# Side-chain swaps in a minibinder against ribosomal protein bS6

The target was small ribosomal subunit protein bS6 from Atribacterota.

Target sequence: MNQYELGMVLRSTLNEEEVNQVVENVKSRITELGGECTETNVWGKRRLAHPINKQTEGIYVFLNFSLSPQSVKELVRTIQFIDSVLRHILVKDEKKKTAAKEKKPVETTEDTASPEPQPDGLEASDPESNDVQTPSE

Starting binder sequence: SLELKLELIEMFEEIEKDFEKYIKNNGDNIETLNRVKNKLYVRFGIYAMDSEELRRAVSPFLSRLRNYTDVKSLKEYFEEFKKEFYKFVEELQ

Modelled complex:
Amino acid sequence: MNQYELGMVLRSTLNEEEVNQVVENVKSRITELGGECTETNVWGKRRLAHPINKQTEGIYVFLNFSLSPQSVKELVRTIQFIDSVLRHILVKDEKKKTAAKEKKPVETTEDTASPEPQPDGLEASDPESNDVQTPSE
Amino acid sequence: SLELKLELIEMFEEIEKDFEKYIKNNGDNIETLNRVKNKLYVRFGIYAMDSEELRRAVSPFLSRLRNYTDVKSLKEYFEEFKKEFYKFVEELQ
């Protein structure tokens, strides 16, 4: 079981009941896959920073949940088939790997830096049951 | 585009309020730290997903999130990012 957070942008034409239905459908799928949704946060309608399919507004929803990494692809597939979900992003929490995996000697910090993690746009469809790697994850 | 600038600030502040509330409710511990990192990553990530300019503004912050090992240092880093983000918004066309 890994911890995840899912962000979704829904069509702004959905009313409150329809938004709740989408949220409940996703939560039910998580439960069917043996996971547990632990928090839901609905931000409501907001103007998009960039239009999606000519839409200038979207409804933002965030879920926190636990799920087996082997089931993540099925969850993502479910989300992809929900017509009202315009975008989604799924991020895996780093688990158990103590923070102190003892960083390699400080040298990695001299440019304050980091080797290059990823761009945003984290692709989460394939955690492959690894240990957590969130290099950008 | 004053409207875009105002919306970017509002969204930024909503993200700030969300993670600050989470910290207040859940305390300063490693579990909270990891969840706050995810909250920040998901929210800035999905908000910037379709905007190259916004991705460039937030990606340095997002790429370094895992470098922080406690809530206090993460919050200090976020305040520096906030200054940089507001400067980015001021300079938008």

All structures and outcomes here were computed, and none was checked by experiment.

## R35E and R66I

The R35E/R66I design was predicted to perform far worse than the starting binder, which remained the template for further swaps. Binder Arg35 had hydrogen-bonded to target Gln3, while Arg66 had no lasting contact. The variant could not be placed reliably. Charge reversal at position 35 was the likelier cause, although neither swap was tested alone.

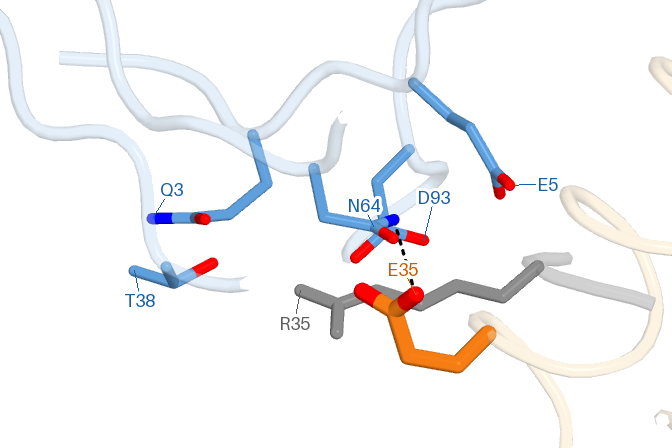
R35E, with the old side chain gray, the new one orange, and target Gln3, Glu5 and Asp93 blue. Each close-up shows one of several predicted models, with close polar atoms joined by dashes; the text goes by what most predictions agree on, which may be fewer bonds.

## E14L and R66K

E14L and R66K shifted predicted binding favorably, and this design became the template. Binder Leu14 lost the glutamate's salt bridge to target Arg46 but still lay against Trp43 and Arg46, and binder Glu10 took over the bridge. Leucine plausibly suited the tryptophan's nonpolar face better. Binder Lys66 only grazed target Glu94, though it may have contributed.

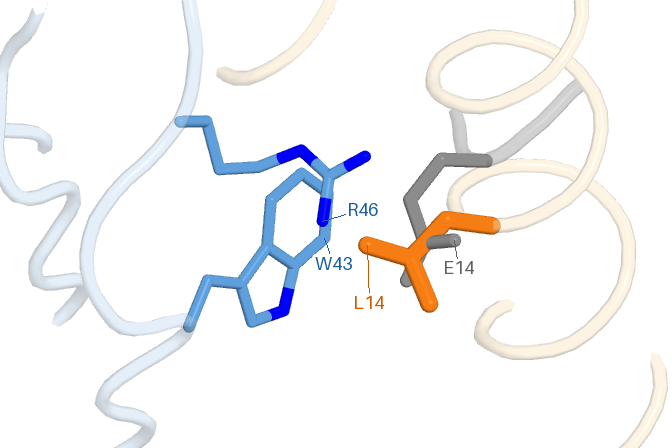
E14L beside target Trp43 and Arg46.

## Y41H and Y47D

Under Y41H and Y47D, predicted affinity fell sharply, so the template stayed. Binder Tyr41 had rested on target Ile89 and Val91, and binder Tyr47 on Ala49 and Tyr60. No dependable arrangement emerged, perhaps because smaller, more polar side chains covered these hydrophobic patches poorly.

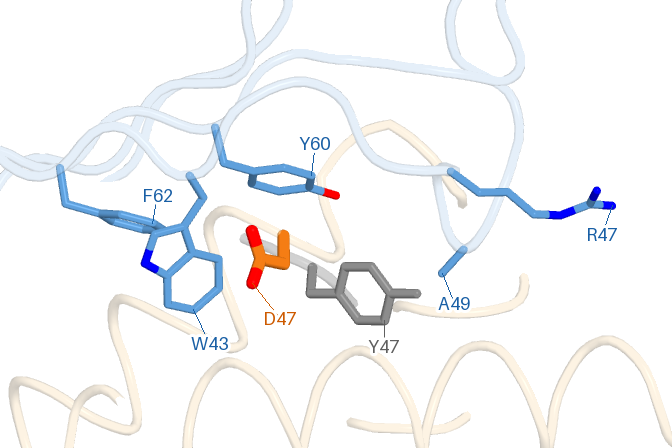
Y47D laid onto the template's pose, near target Ala49 and Tyr60.

## L4Y and Y47I

The modelled interface after L4Y and Y47I was plausibly less stable, and neither swap was kept. Binder Tyr4 pressed against target Arg47, Leu48 and Ala49, which leucine had only brushed. However, binder Ile47 met target Trp43 instead of Ala49 and Tyr60. The binder shifted, its Asp50 moving from target His50 to Leu48 and Ala49. The lost ring may have helped hold it in register.

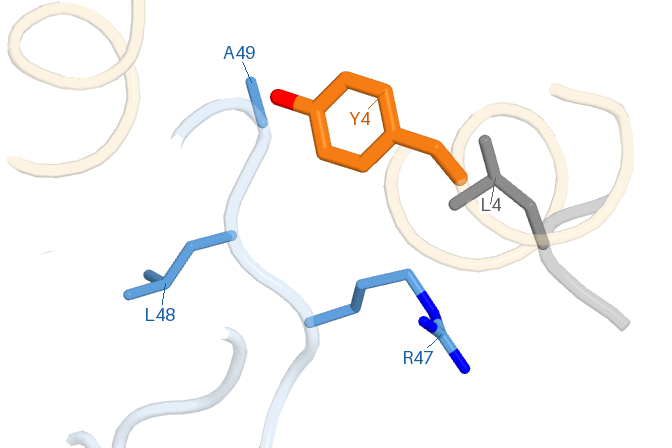
L4Y beside target Arg47, Leu48 and Ala49.

## S1G and V42I

The S1G/V42I design was predicted to be affinity-lowering and was set aside. Binder Gly1 lost serine's faint contact with target Arg47. Binder Ile42 touched the same target residues as valine: Glu5, Phe62, Ile89 and Val91. These contacts did not explain the decline, though the extra bulk may have crowded the site.

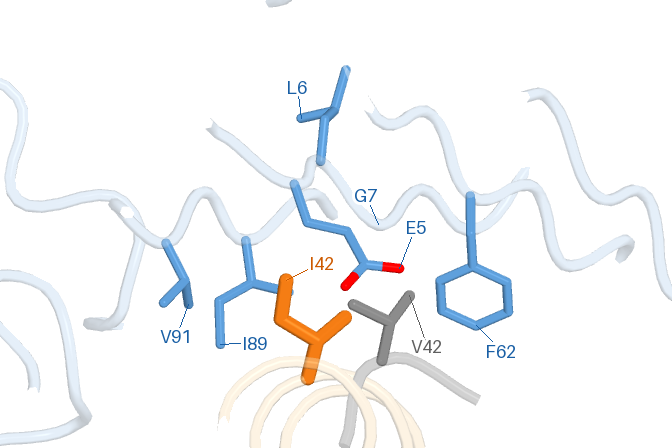
V42I among target Glu5, Phe62, Ile89 and Val91.

## I46Y and L54T

The I46Y/L54T design performed far worse than the template in the predictions and was dropped. Binder Ile46 had nestled among target Gly7, Met8, Val9, Tyr60, Phe62, His88 and Ile89, whereas binder Leu54 scarcely reached target Ala49. No convincing complex formed; tyrosine was probably too large for that spot on the target's sheet.

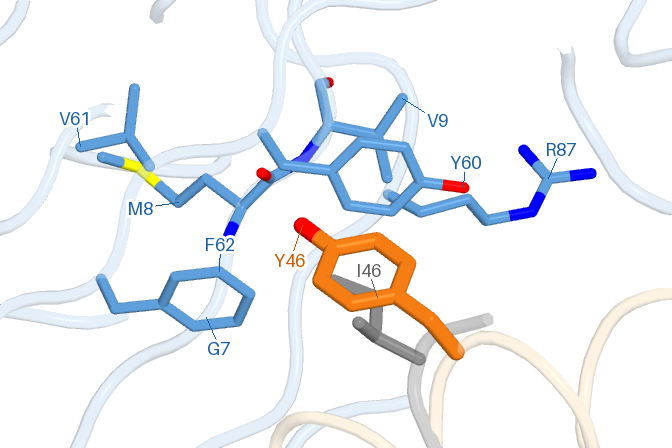
I46Y laid onto the template's pose, among target Gly7, Val9, Tyr60 and Phe62.

## R43G and S51R

R43G and S51R shifted computed binding very unfavorably and were discarded. Binder Arg43 had formed a salt bridge with target Glu5 and leaned on Trp43 and Phe62; binder Ser51 had just skimmed target His50. The variant's placement was uncertain. Glycine offered neither charge nor side-chain packing, and may also have weakened the second helix.

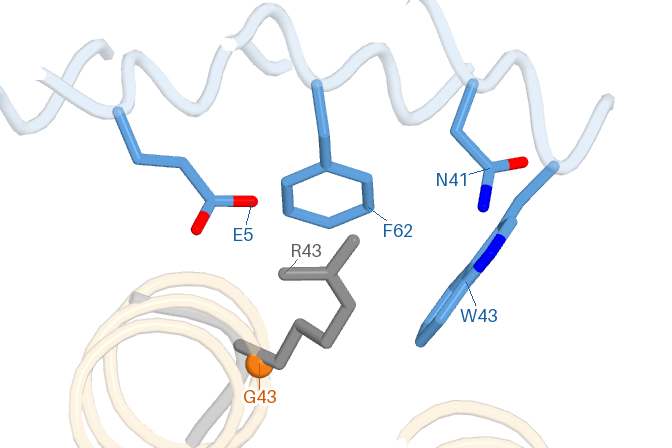
R43G laid onto the template's pose, near target Glu5, Trp43 and Phe62.

## Y41M and R43H

Under Y41M and R43H, expected affinity dropped steeply, leaving the template unchanged. Binder Met41 lost the tyrosine's hold on target Ile89 and Val91. Binder His43 still met target Trp43 and Phe62 but, being shorter and mostly neutral, was poorly suited to bridging Glu5, and that link disappeared.

Binder Arg35 gained bridges to target Glu5 and Glu39, while binder Asn34 and Asp50 lost contacts with target Glu94 and His50, respectively. The new salt bridges apparently could not offset the losses.

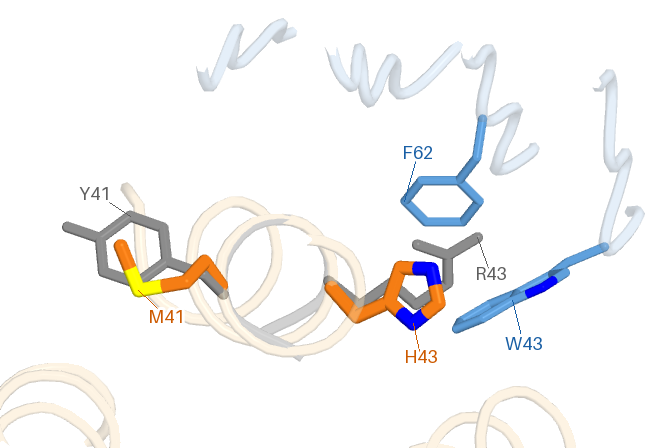
R43H and Y41M with target Trp43 and Phe62, the old binder laid onto the new pose.

## L14K and K39E

The L14K/K39E design was computed to be strongly affinity-lowering and was not kept. Binder Leu14 had covered target Trp43 and Arg46, and binder Lys39 had paired with target Glu39. No trustworthy pose remained. Each swap could have brought like charges together, so repulsion was a reasonable explanation.

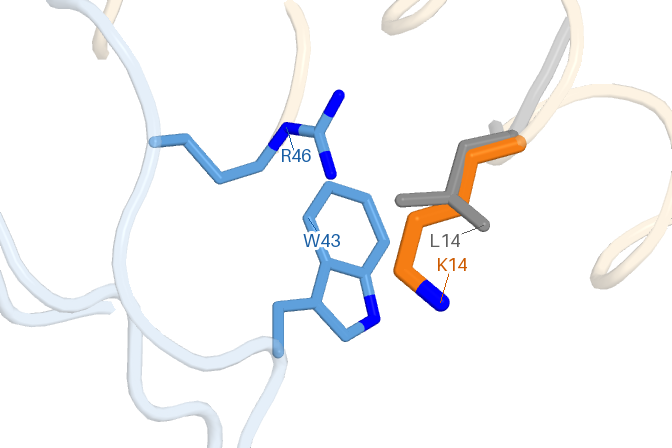
L14K laid onto the template's pose, beside target Trp43 and Arg46.

## N38A and S51H

The N38A/S51H design was predicted to outperform the template and replaced it. Binder Asn38 had contacted target Val91 and hydrogen-bonded to Asp93; alanine touched them only lightly. Binder His51 settled against target Ala49, where serine had merely brushed His50. Elsewhere, binder Asp18 gained a hydrogen bond to target Asn41, and binder Val42 left target Ile89. Histidine's packing may have helped, as may alanine's preference for helices, but their effects could not be separated.

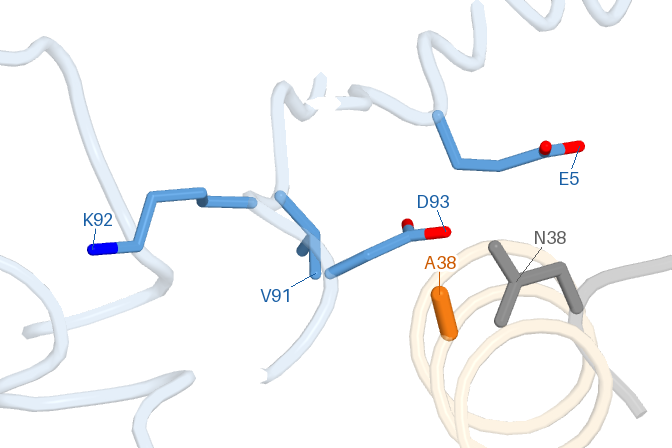
N38A near target Glu5, Val91 and Asp93.

## R35K and L65N

Placed in the template, R35K and L65N greatly weakened predicted binding and were rejected. Binder Arg35 had bridged target Glu5 and Asp93 and lain against Asn64; lysine hardly reached Asp93. The pose moved, and target Glu94 gained a hydrogen bond from binder Asn65 while losing its bridge to binder Lys37. Arginine's broad, forked tip may have mattered beyond its charge, though Asn65 could also have driven the shift.

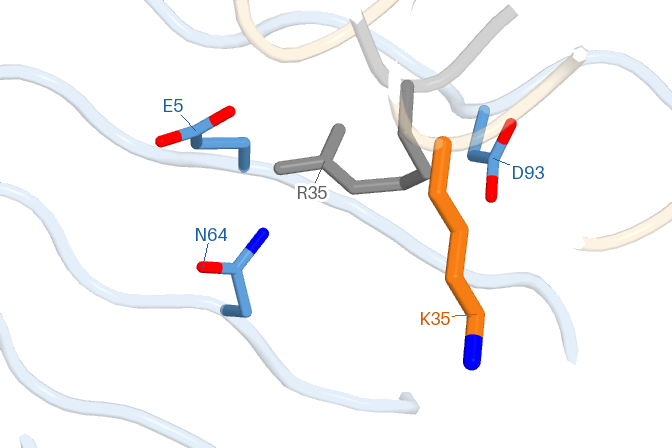
R35K near target Glu5, Asn64 and Asp93.

## K37R and L62F

Under K37R and L62F, modelled affinity plunged, and the template stood. Binder Lys37 had paired with target Glu94, while binder Leu62 had no persistent target partner. The variant found no reliable position. Since arginine preserved the charge, the contacts offered little explanation; phenylalanine might have disturbed the binder's own fold.

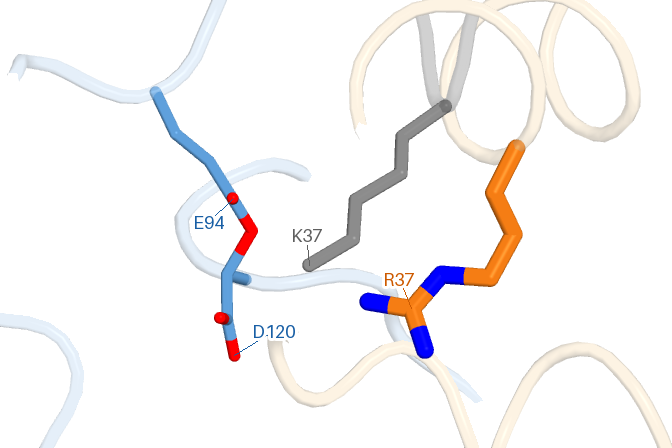
K37R laid onto the template's pose, near target Glu94 and Asp120.

## V42S and A48S

The predicted interface after V42S and A48S was plausibly more stable, and both swaps entered the template. Binder Val42 had sat against target Glu5, Phe62 and Val91. Serine gave up Phe62, kept the others and hydrogen-bonded to Glu5, suggesting that a small hydroxyl-bearing side chain suited the neighboring carboxylate. Binder Arg35 also gained a hydrogen bond to target Gln3. Binder position 48 stayed out of contact, so any effect there was presumably indirect.

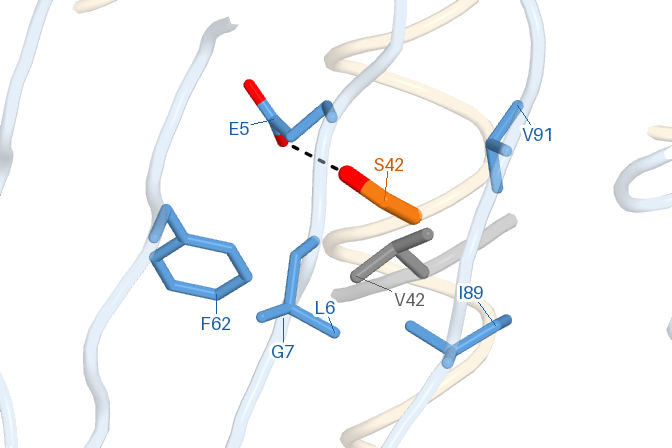
V42S among target Glu5, Phe62 and Val91.

## E13K and I46L

The E13K/I46L design was predicted to be roughly affinity-preserving, and the template was retained. Binder Leu46 kept all of isoleucine's target neighbors, including Val9, Tyr60 and Phe62, probably because the two share size and hydrophobicity. Binder position 13 had no stable target contact with either charge.

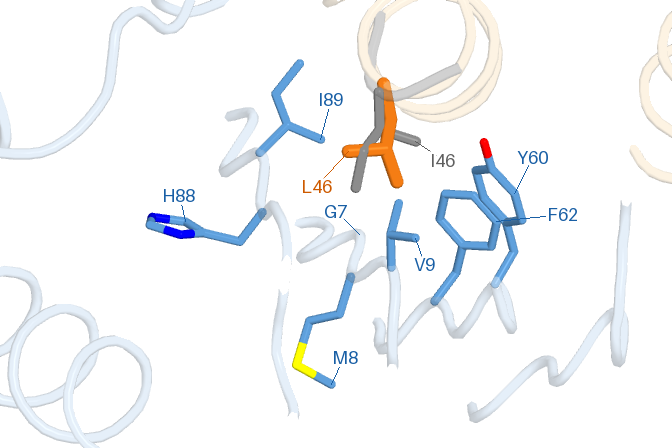
I46L among target Val9, Tyr60, Phe62 and His88.

## I46L and E80S

The I46L/E80S design was computed to perform about on par with the template and was not adopted. Binder Leu46 again occupied isoleucine's site on the target's sheet. Binder position 80, in the fourth helix, engaged the target neither before nor after.

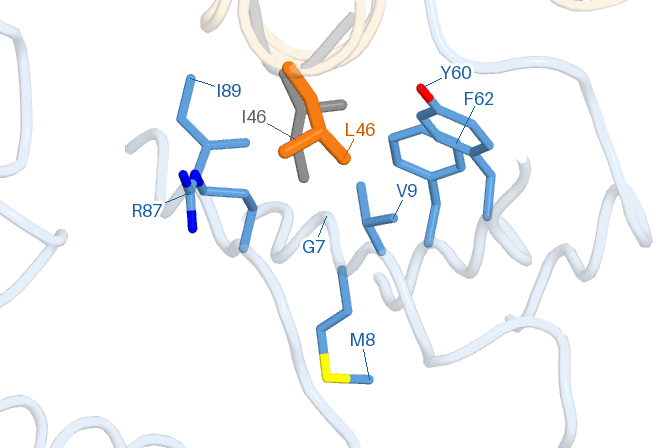
I46L among target Val9, Tyr60, Phe62 and Arg87.

## I46L and L65M

I46L and L65M left predicted binding about where it was, so the template stayed. Binder Leu46 reproduced the existing contacts, and binder Met65, like the leucine before it, found no regular target partner. The same outcome alongside different companion swaps suggested that I46L itself was close to neutral.

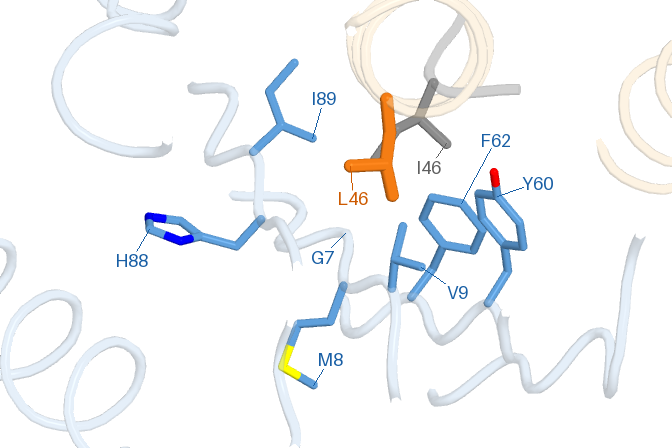
I46L among target Gly7, Met8, Phe62 and Ile89.

## The resulting binder

The best design carried E14L, N38A, V42S, A48S, S51H and R66K. It was predicted to bind far better than the start, with a confidently modelled interface.

Final binder sequence: SLELKLELIEMFELIEKDFEKYIKNNGDNIETLNRVKAKLYSRFGIYSMDHEELRRAVSPFLSRLKNYTDVKSLKEYFEEFKKEFYKFVEELQ

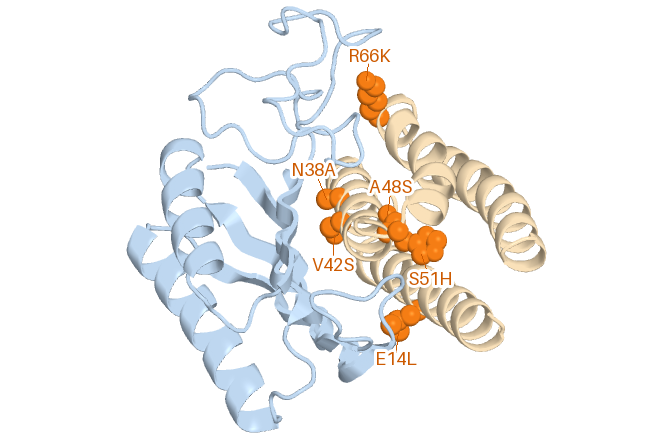
The final complex, with the target pale blue, the binder pale orange and side chains that differ from the start as orange spheres.

## What this target wants from a binder

Because the swaps came in pairs, preferences at single positions remained inferences. The predictions favored a second helix lying on the target's sheet, anchored by isoleucine or leucine at binder position 46. They favored keeping binder Tyr41 against target Val91, and binder Tyr47 against target Ala49 and Tyr60. Small residues suited binder positions 38 and 42, with serine at 42 bonding to target Glu5, and histidine suited position 51.

Around that center, the predictions favored complementary charges: binder Arg35, Lys37, Lys39 and Arg43 facing target Asp93, Glu94, Glu39 and Glu5, respectively. On the binder's first helix, they favored Leu14 against target Trp43, with Glu3, Glu7 and Glu10 meeting target Arg46 and Arg47.

The changes to avoid, judging by the designs with poorer predictions, were extra bulk at binder positions 42 or 46, loss of the tyrosines at 41 or 47, replacement of the arginines at 35 or 43, and like charges facing across the interface.